# Mutational analysis of a nanobody against a predicted transcriptional regulator from Eubacteriales

An aspartate in a short loop between two helices marks the site studied here, on a predicted transcriptional regulator from Eubacteriales. The binder was a nanobody (VHH). All structures and binding outcomes below came from computation, and none was measured.

Target sequence: MAISYKKLWKMLIDKDLSKTELTRIAGLSTNAMAKLGRNEDVRVTTLEKLCTTLDCKLDDIVEFIPDQQQSERGD

Starting nanobody: EVQLVESGGGLVQAGGSLGLSCSASGLTSNFLYLGWYRQAPGKQREFVARIFKVGVTMYADTVKGRFTISRDNAKNTVYLQMNSLKPEDTAVYYCSSRDLSGARYWGQGTLVTVSS

Folding the sequences together gives this model.
């Protein structure tokens, strides 16, 4: 299982928000934003800040993706 | 109902200054930002500046250092102070708001003409 924040980026496009704007209005560190961009784990408090700022639920910004690369390697 | 009414547009010489205001009524508690966009003849409407409910401001690169956006929460009014104006700033300036549900509202626009 991999984490995807694709829904978050789509939401920013829909709201005409940049990553820089989101970082500022949600009070995120640049490191937290970088991790989101790389689809890495972030603190739950980071996700809470995003949901509070965007008035949304966790399911609106986070998605779990089946691991396709294990299939391709035959493991 | 959300209503946005711009004022302050007019003719100004290059290098001059002009202040725009936008009176906003009917804003919901869930608004995300108020801001200014502009549209020059034959061009797409483009972002100029916005101010978020939490007070963060953002500017287009073409206006940074020359324009200042501010808001008077008590009067529900947003302002755009435009300094060091250039002929390429000539456009109709629109006040806009967006809320967290995705709804966007526009004013009718105010013309700013910068003569060389």
């Amino acid at each position: 299982m991999a984490i995807s924040y694709k829904k978050l980026w789509k939401m920013l496009i829909d709201k005409d928000l940049s990553k820089t704007e989101l970082t500022r209005i949600a009070g995120l560190s640049t490191n937290a934003m970088a991790k989101l961009g790389r689809n890495e784990d972030v603190r739950v408090t980071t996700l809470e800040k995003l949901c509070t700022t965007l008035d949304c639920k966790l399911d609106d910004i986070v998605e779990f993706i089946p691991d396709q690369q294990q299939s391709e390697r035959g493991d | 109902e959300v209503q946005l009414v711009e004022s302050g547009g007019g003719l100004v010489q290059a290098g001059g200054s002009l202040g725009l205001s936008c009176s906003a009524s009917g804003l919901t508690s869930n608004f995300l930002y108020l801001g200014w966009y502009r549209q020059a003849p034959g061009k797409q409407r483009e972002f100029v500046a916005r101010i978020f409910k939490v007070g963060v401001t953002m500017y287009a690169d073409t206006v940074k250092g020359r324009f200042t956006i501010s808001r008077d929460n008590a009067k529900n009014t947003v302002y755009l102070q435009m300094n060091s104006l250039k002929p390429e700033d000539t456009a109709v300036y629109y006040c806009s708001s967006r809320d967290l549900s995705g709804a966007r509202y526009w004013g009718q626009g105010t013309l700013v003409t910068v003569s060389s």

Residues are numbered sequentially along each chain, not by an antibody scheme. In the starting model, the target's loop aspartate, Asp16, was held by binder residues Tyr37 and Arg50. CDR2 covered target Leu17, Glu21, Arg24 and Ile25, while CDR1 and CDR3 met at target Lys15. Each mutant was built from and compared with the current lead, initially the starting nanobody.

## 1. G102E

With G102E, the predicted affinity for the target fell. Gly102 in CDR3 had only grazed target Lys15, and the mutant could not be placed reliably. A glutamate might have paired with that lysine, but the loop may instead depend on the small size or backbone freedom of glycine.

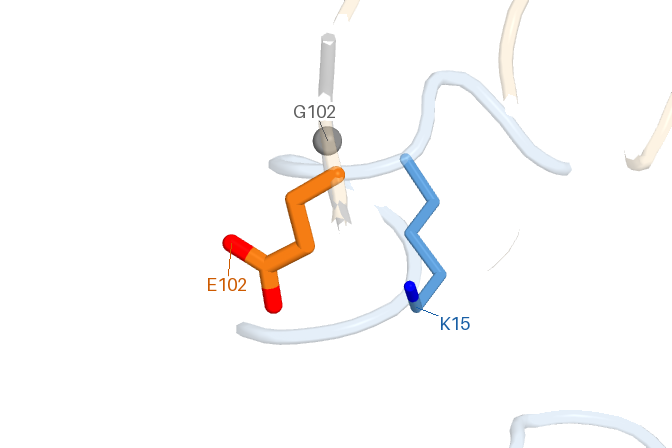
G102E beside target Lys15, with the old side chain in gray, the new one in orange and the target in blue. These views use one predicted model apiece and draw its polar contacts as dashes; the text counts only contacts that most of the models share.

## 2. F52N

The outcome of F52N was a predicted loss of binding. Phe52 in CDR2 had rested against target Leu17, Glu21 and Ile25, whereas the mutant had no well-defined binding mode. A small polar amide is probably a poor cover for this largely nonpolar patch.

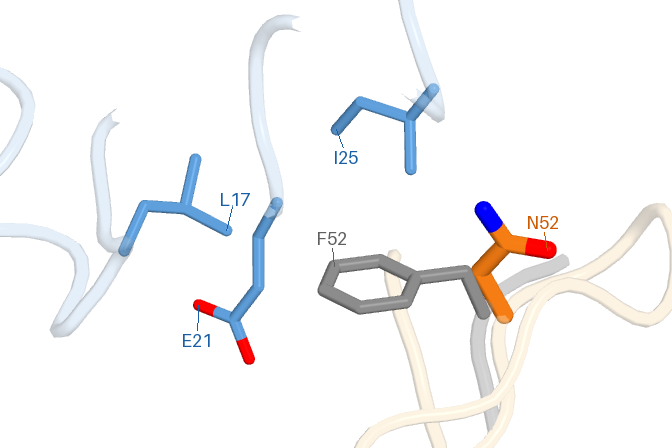
F52N superimposed on the current lead's pose, with target Leu17, Glu21 and Ile25.

## 3. F52W

Mutant F52W was classed as affinity-lowering in the prediction. Tryptophan preserved the aromatic character with which binder Phe52 had met target Leu17, Glu21 and Ile25, yet no dependable complex emerged. The patch therefore seemed to select for shape as well as hydrophobicity.

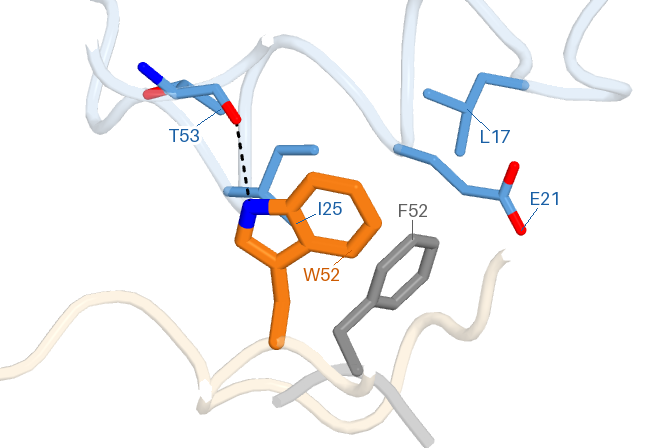
F52W with target Leu17, Glu21, Ile25 and Thr53.

## 4. M58R

The next mutation, M58R, hurt modelled binding. Met58 in CDR2 had lain against target Glu21 and Arg24, and the mutant's placement was uncertain. Arginine could in principle pair with the glutamate, but its bulk and the nearby positive charge may have outweighed that attraction.

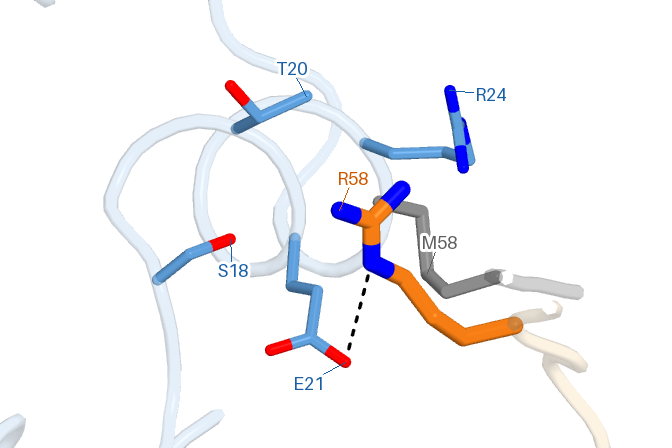
M58R with target Ser18, Thr20, Glu21 and Arg24.

## 5. K53S, V56I and R98L

As for K53S, V56I and R98L together, the binder was predicted to bind better, and this mutant became the current lead. In CDR2, position 53 made no persistent target contact as either residue, while Ile56 kept valine's contacts with target Arg24 and Ile25 using a larger nonpolar side chain.

In CDR3, Leu98 still lay against target Lys15 but gave up arginine's hydrogen bonds to the backbone of Asp14 and Lys15. Binder Leu100 also lost contact with target Leu54. These changes did not readily explain the gain, and no single mutation could be credited.

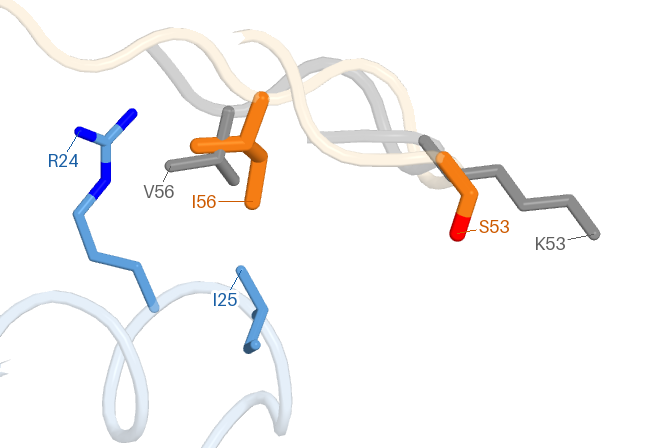
V56I and K53S with target Arg24 and Ile25.

## 6. I56G, T57W and G102A

With I56G, T57W and G102A, computed affinity fell sharply, and no reliable complex was obtained. Binder Ile56 had covered target Arg24 and Ile25, the backbone of binder Thr57 had hydrogen-bonded to Arg24, and Gly102 had skimmed target Lys15. Removing the isoleucine side chain or adding bulk at either other position could have contributed.

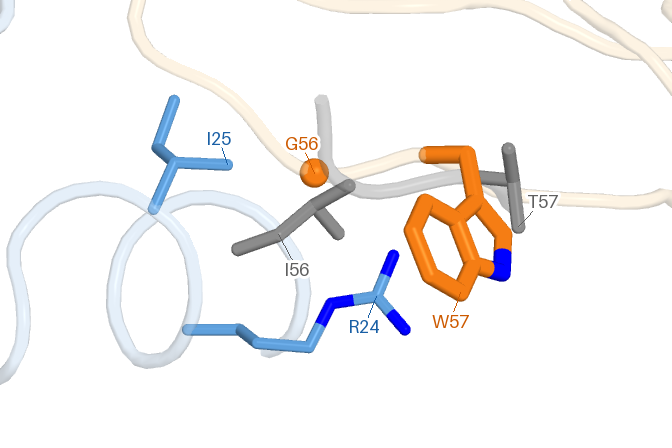
I56G and T57W with target Arg24 and Ile25.

## 7. L98M

The outcome of L98M was a predicted gain in binding, and the mutation was carried forward. Met98 in CDR3 lay against target Lys15, as leucine had. Elsewhere, binder Arg104 gained a salt bridge to target Asp16, and binder Leu32 picked up a contact with Lys15 also seen in the starting model. The flexible, unbranched methionine may have fitted the lysine's aliphatic stem better and let neighbouring residues settle.

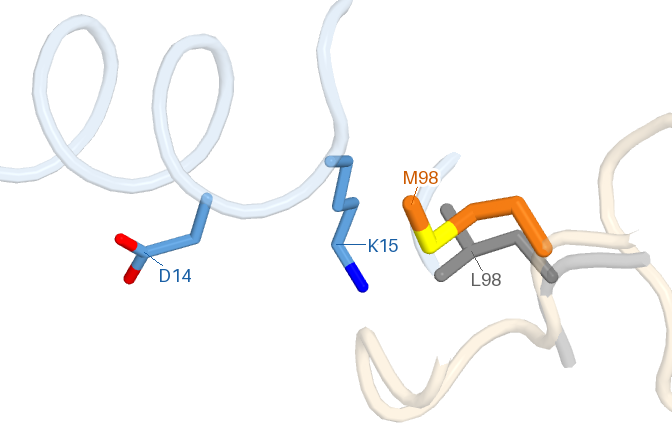
L98M with target Asp14 and Lys15.

## 8. G102L

Mutant G102L was predicted to be strongly affinity-lowering. Binder Gly102 had made only glancing contact with target Asp14 and Lys15, and the leucine mutant found no clear orientation. Since both charged and nonpolar replacements had fared poorly, limited space or a need for glycine's flexibility seemed the likely cause.

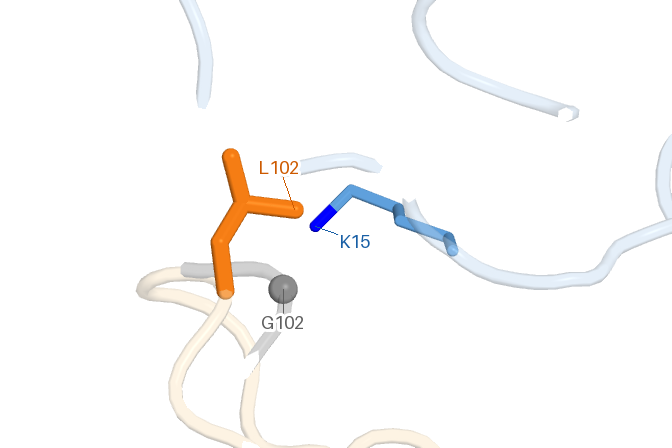
G102L beside target Lys15.

## 9. L32V, F52L and S101N

The combination of L32V, F52L and S101N came next, and it badly hurt modelled binding. Leu32 in CDR1 had contacted target Lys15 and Leu17, Phe52 had covered target Leu17, Glu21 and Ile25, and Ser101 in CDR3 had brushed Lys15. The mutant's interface was unresolved. Shrinking both hydrophobic residues around Leu17 plausibly loosened the fit, although the individual effects were not separated.

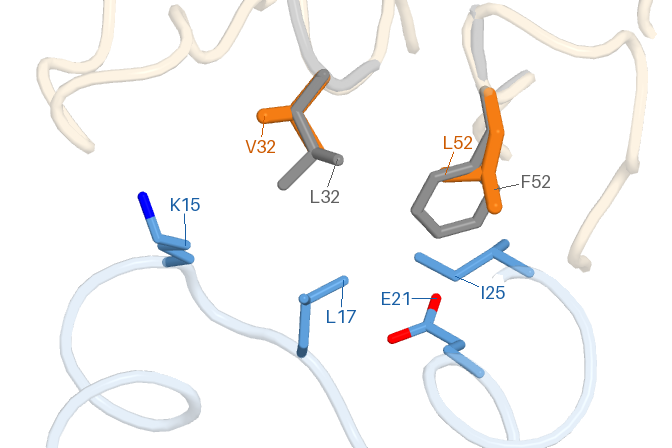
L32V and F52L superimposed on the current lead's pose, with target Lys15, Leu17, Glu21 and Ile25.

## 10. Y33R, F52I and G102A

As for Y33R, F52I and G102A, the binder was expected to bind far worse, and its position on the target was uncertain. In the current lead, Tyr33 in CDR1 hydrogen-bonded to the backbone of target Lys15 and, like binder Phe52, leaned on target Leu17. The mutant removed both aromatic rings and replaced the glycine near target Asp14 and Lys15, any of which might have mattered.

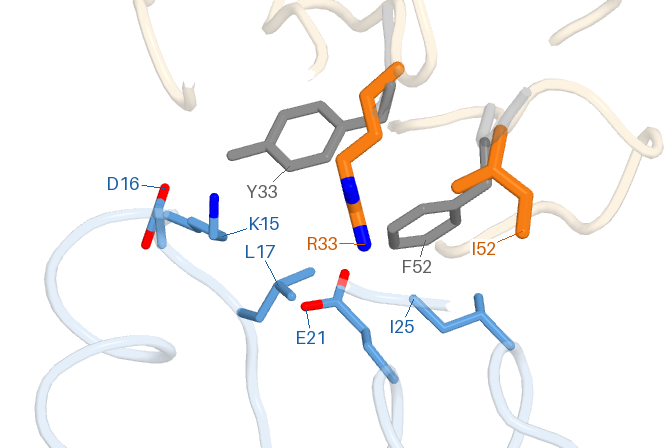
Y33R and F52I superimposed on the current lead's pose, with target Lys15, Asp16, Leu17, Glu21 and Ile25.

## 11. T57S, L100V and G102K

With T57S, L100V and G102K, predicted affinity dropped steeply, leaving no trustworthy pose. Binder Thr57 and Leu100 had made backbone hydrogen bonds to target Arg24 and Lys15, respectively, and Leu100 had also touched target Asp55. The shorter valine may have disturbed this CDR3 contact, or lysine at position 102 may have crowded the loop and repelled target Lys15.

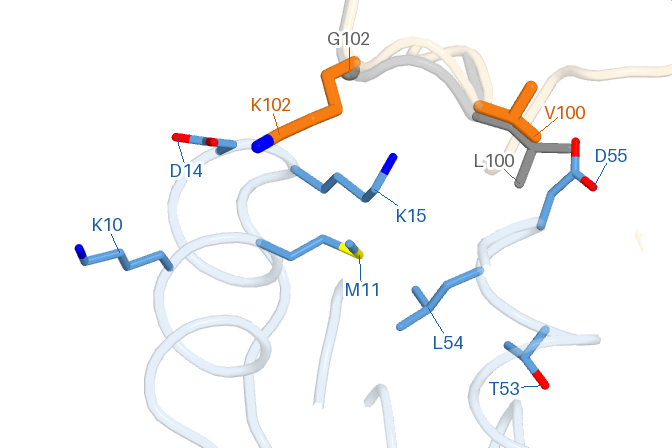
L100V and G102K superimposed on the current lead's pose, with target residues including Asp14, Lys15, Leu54 and Asp55.

## 12. L32F

The outcome of L32F was a computed loss of binding. Phe32 in CDR1 retained leucine's contacts with target Lys15 and Leu17 and reached further, to target Ile25 and Leu54. However, binder Val54 lost its own contact with Ile25. The ring may have intruded on surface already served by CDR2, so that a wider reach did not yield a better fit.

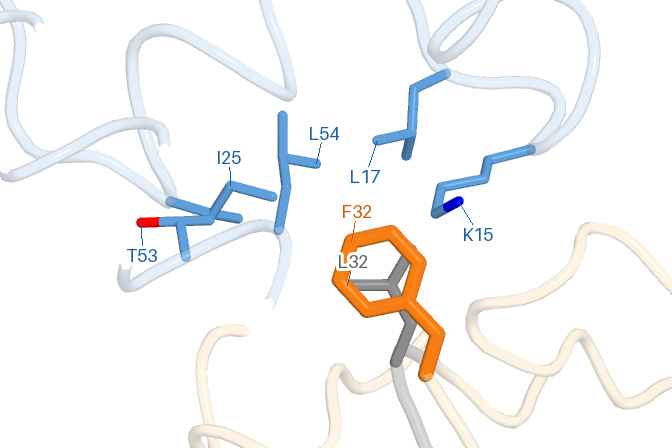
L32F with target Lys15, Leu17, Ile25, Thr53 and Leu54.

## 13. S101T

Mutant S101T was classed as affinity-preserving in the prediction and was not adopted. Serine and threonine at this CDR3 position both made marginal contact with target Lys15, so the added methyl group apparently had little to engage or disturb.

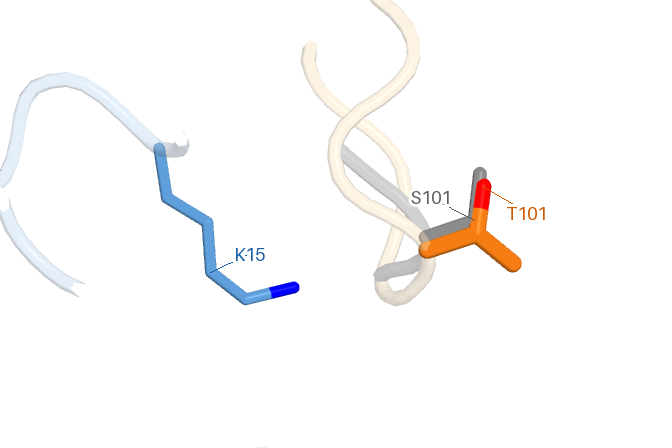
S101T beside target Lys15.

## 14. R50T

Next came R50T, which severely hurt predicted binding. Arg50 in CDR2 had formed salt bridges with target Asp16 and Glu21, hydrogen-bonded to the Asp16 backbone and lain along Glu21. The mutant could not be positioned with confidence. Threonine has neither the charge nor the reach to link these acidic residues, which probably accounted for the loss.

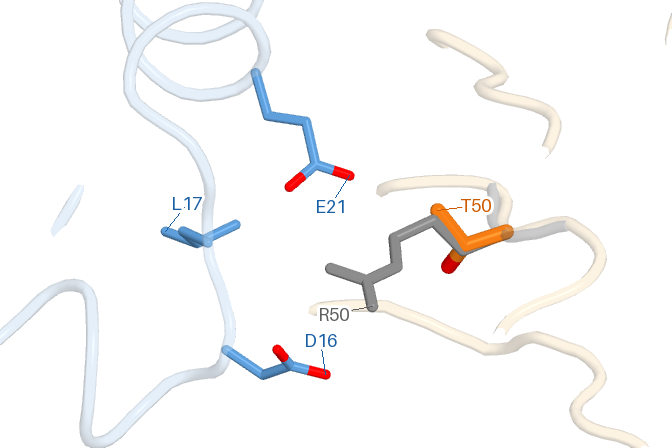
R50T superimposed on the current lead's pose, with target Asp16, Leu17 and Glu21.

## 15. T57S

As for T57S alone, the binder was predicted to bind about as well as before, and the current lead was retained. The backbone hydrogen bond from binder Thr57 to target Arg24 gave way to a faint contact, suggesting that it contributed little. The loss in mutant 11 thus more likely arose from L100V, G102K or both.

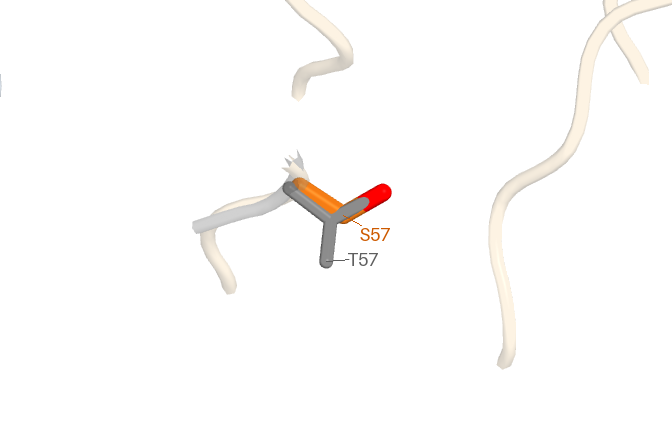
T57S, with no target residue near enough to be drawn.

## 16. M58N

With M58N, computed affinity stayed about where it was, and the mutation was not kept. Binder Asn58 remained against target Glu21 and added a hydrogen bond to it, but lacked methionine's contact with target Arg24. The two changes may have roughly cancelled.

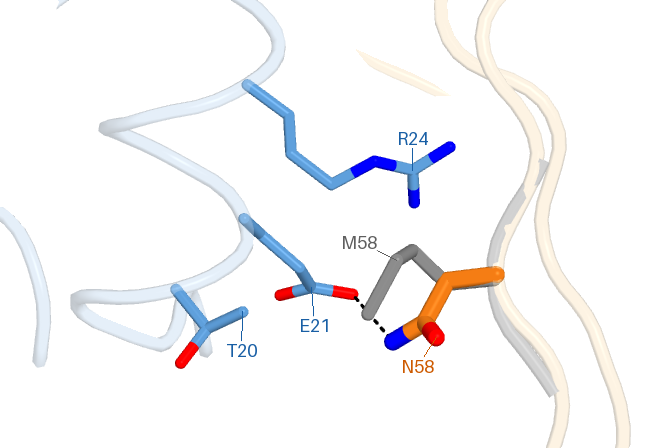
M58N with target Thr20, Glu21 and Arg24.

## 17. R104Y

The outcome of R104Y was a predicted loss of binding. Arg104 in CDR3 had formed a salt bridge with target Asp16, whereas tyrosine rested against that residue and hydrogen-bonded to it. A neutral hydroxyl was apparently an incomplete substitute for a positive charge beside the carboxylate.

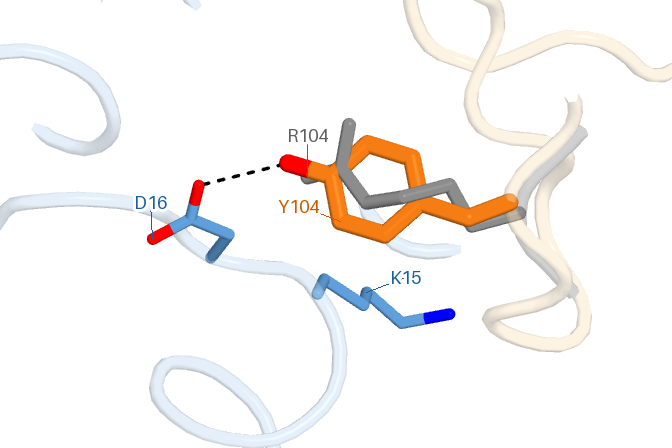
R104Y with target Lys15 and Asp16.

## 18. M58S

Mutant M58S was predicted to be affinity-enhancing and became the current lead. Binder Ser58 kept methionine's contact with target Glu21, added a hydrogen bond to it and no longer reached target Arg24. Asparagine had made the same contacts without a gain, so the hydrogen bond alone did not explain the result. The smaller serine may have formed it with less crowding.

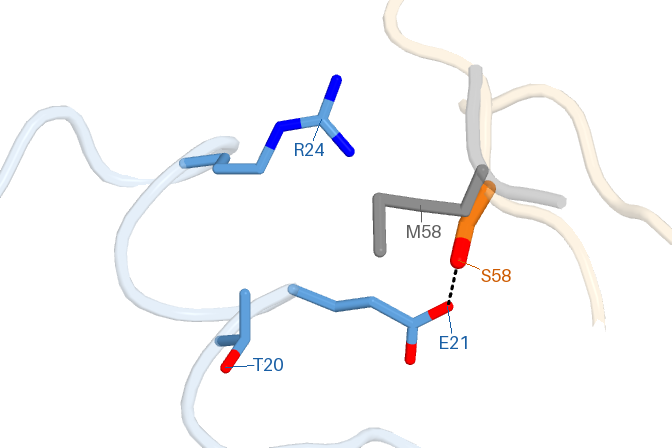
M58S with target Thr20, Glu21 and Arg24.

## 19. L32D

The mutation L32D greatly hurt modelled binding. Binder Leu32 had sat against target Lys15 and Leu17, and the mutant gave no convincing arrangement. Burying a carboxylate against nonpolar surface probably cost more than any attraction to the lysine could repay.

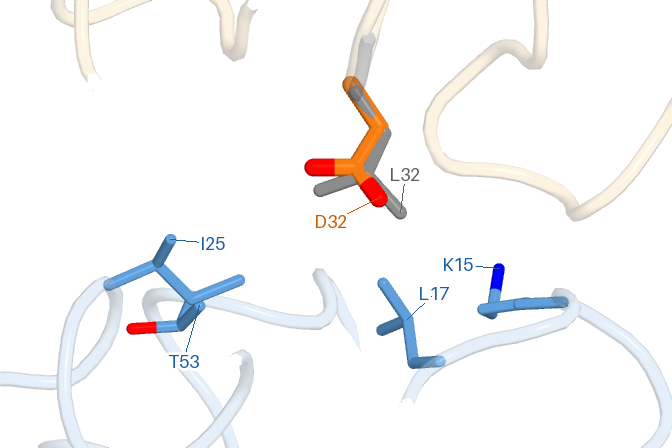
L32D superimposed on the current lead's pose, with target Lys15, Leu17, Ile25 and Thr53.

## Final design

The best design overall was mutant 18, which carried K53S, V56I, M58S and R98M, the last reached by way of leucine. Its predicted binding was far better than that of the starting nanobody, although its interface was modelled with only moderate confidence.

Final sequence: EVQLVESGGGLVQAGGSLGLSCSASGLTSNFLYLGWYRQAPGKQREFVARIFSVGITSYADTVKGRFTISRDNAKNTVYLQMNSLKPEDTAVYYCSSMDLSGARYWGQGTLVTVSS

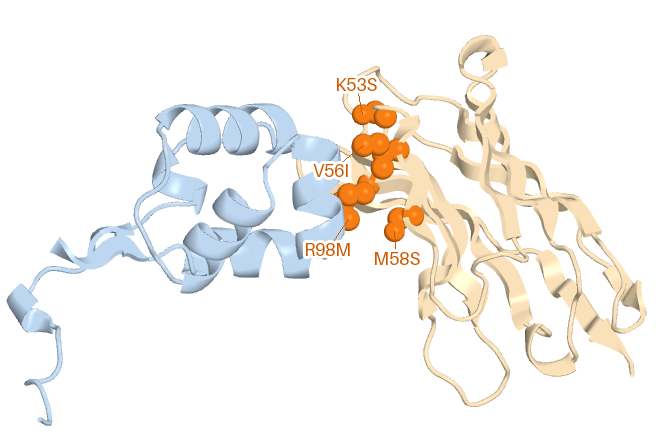
The final complex, with the target in pale blue, the binder in pale orange and side chains that differ from the start as orange spheres.

## What this target wants from a binder

The predictions favored positive charge and hydrogen-bond donors facing target Asp16 and Glu21. Binder Arg50 bridged the two, supported by framework Tyr37 at Asp16 and a small polar Ser58 at Glu21. Arginine was also preferred to tyrosine at binder position 104, although its salt bridge was not among the final model's contacts.

Around target Leu17 and Ile25, they favored closely fitted hydrophobic side chains: Phe52 and Leu32 on the binder, accompanied by Tyr33, Val54 and Ile56. Target Lys15 was best met by nonpolar contact from binder Met98 and Leu32, with hydrogen bonds from Tyr33 and the Leu100 backbone. Binder positions 57 and 101 tolerated exchange between serine and threonine.

The predictions argued against replacing binder Arg50 with a short neutral residue, exchanging Phe52 for a polar or larger side chain, placing a ring or negative charge at position 32, and putting arginine at position 58. They also favored keeping Gly102, since every mutant that altered it fared worse despite its slight contact with the target.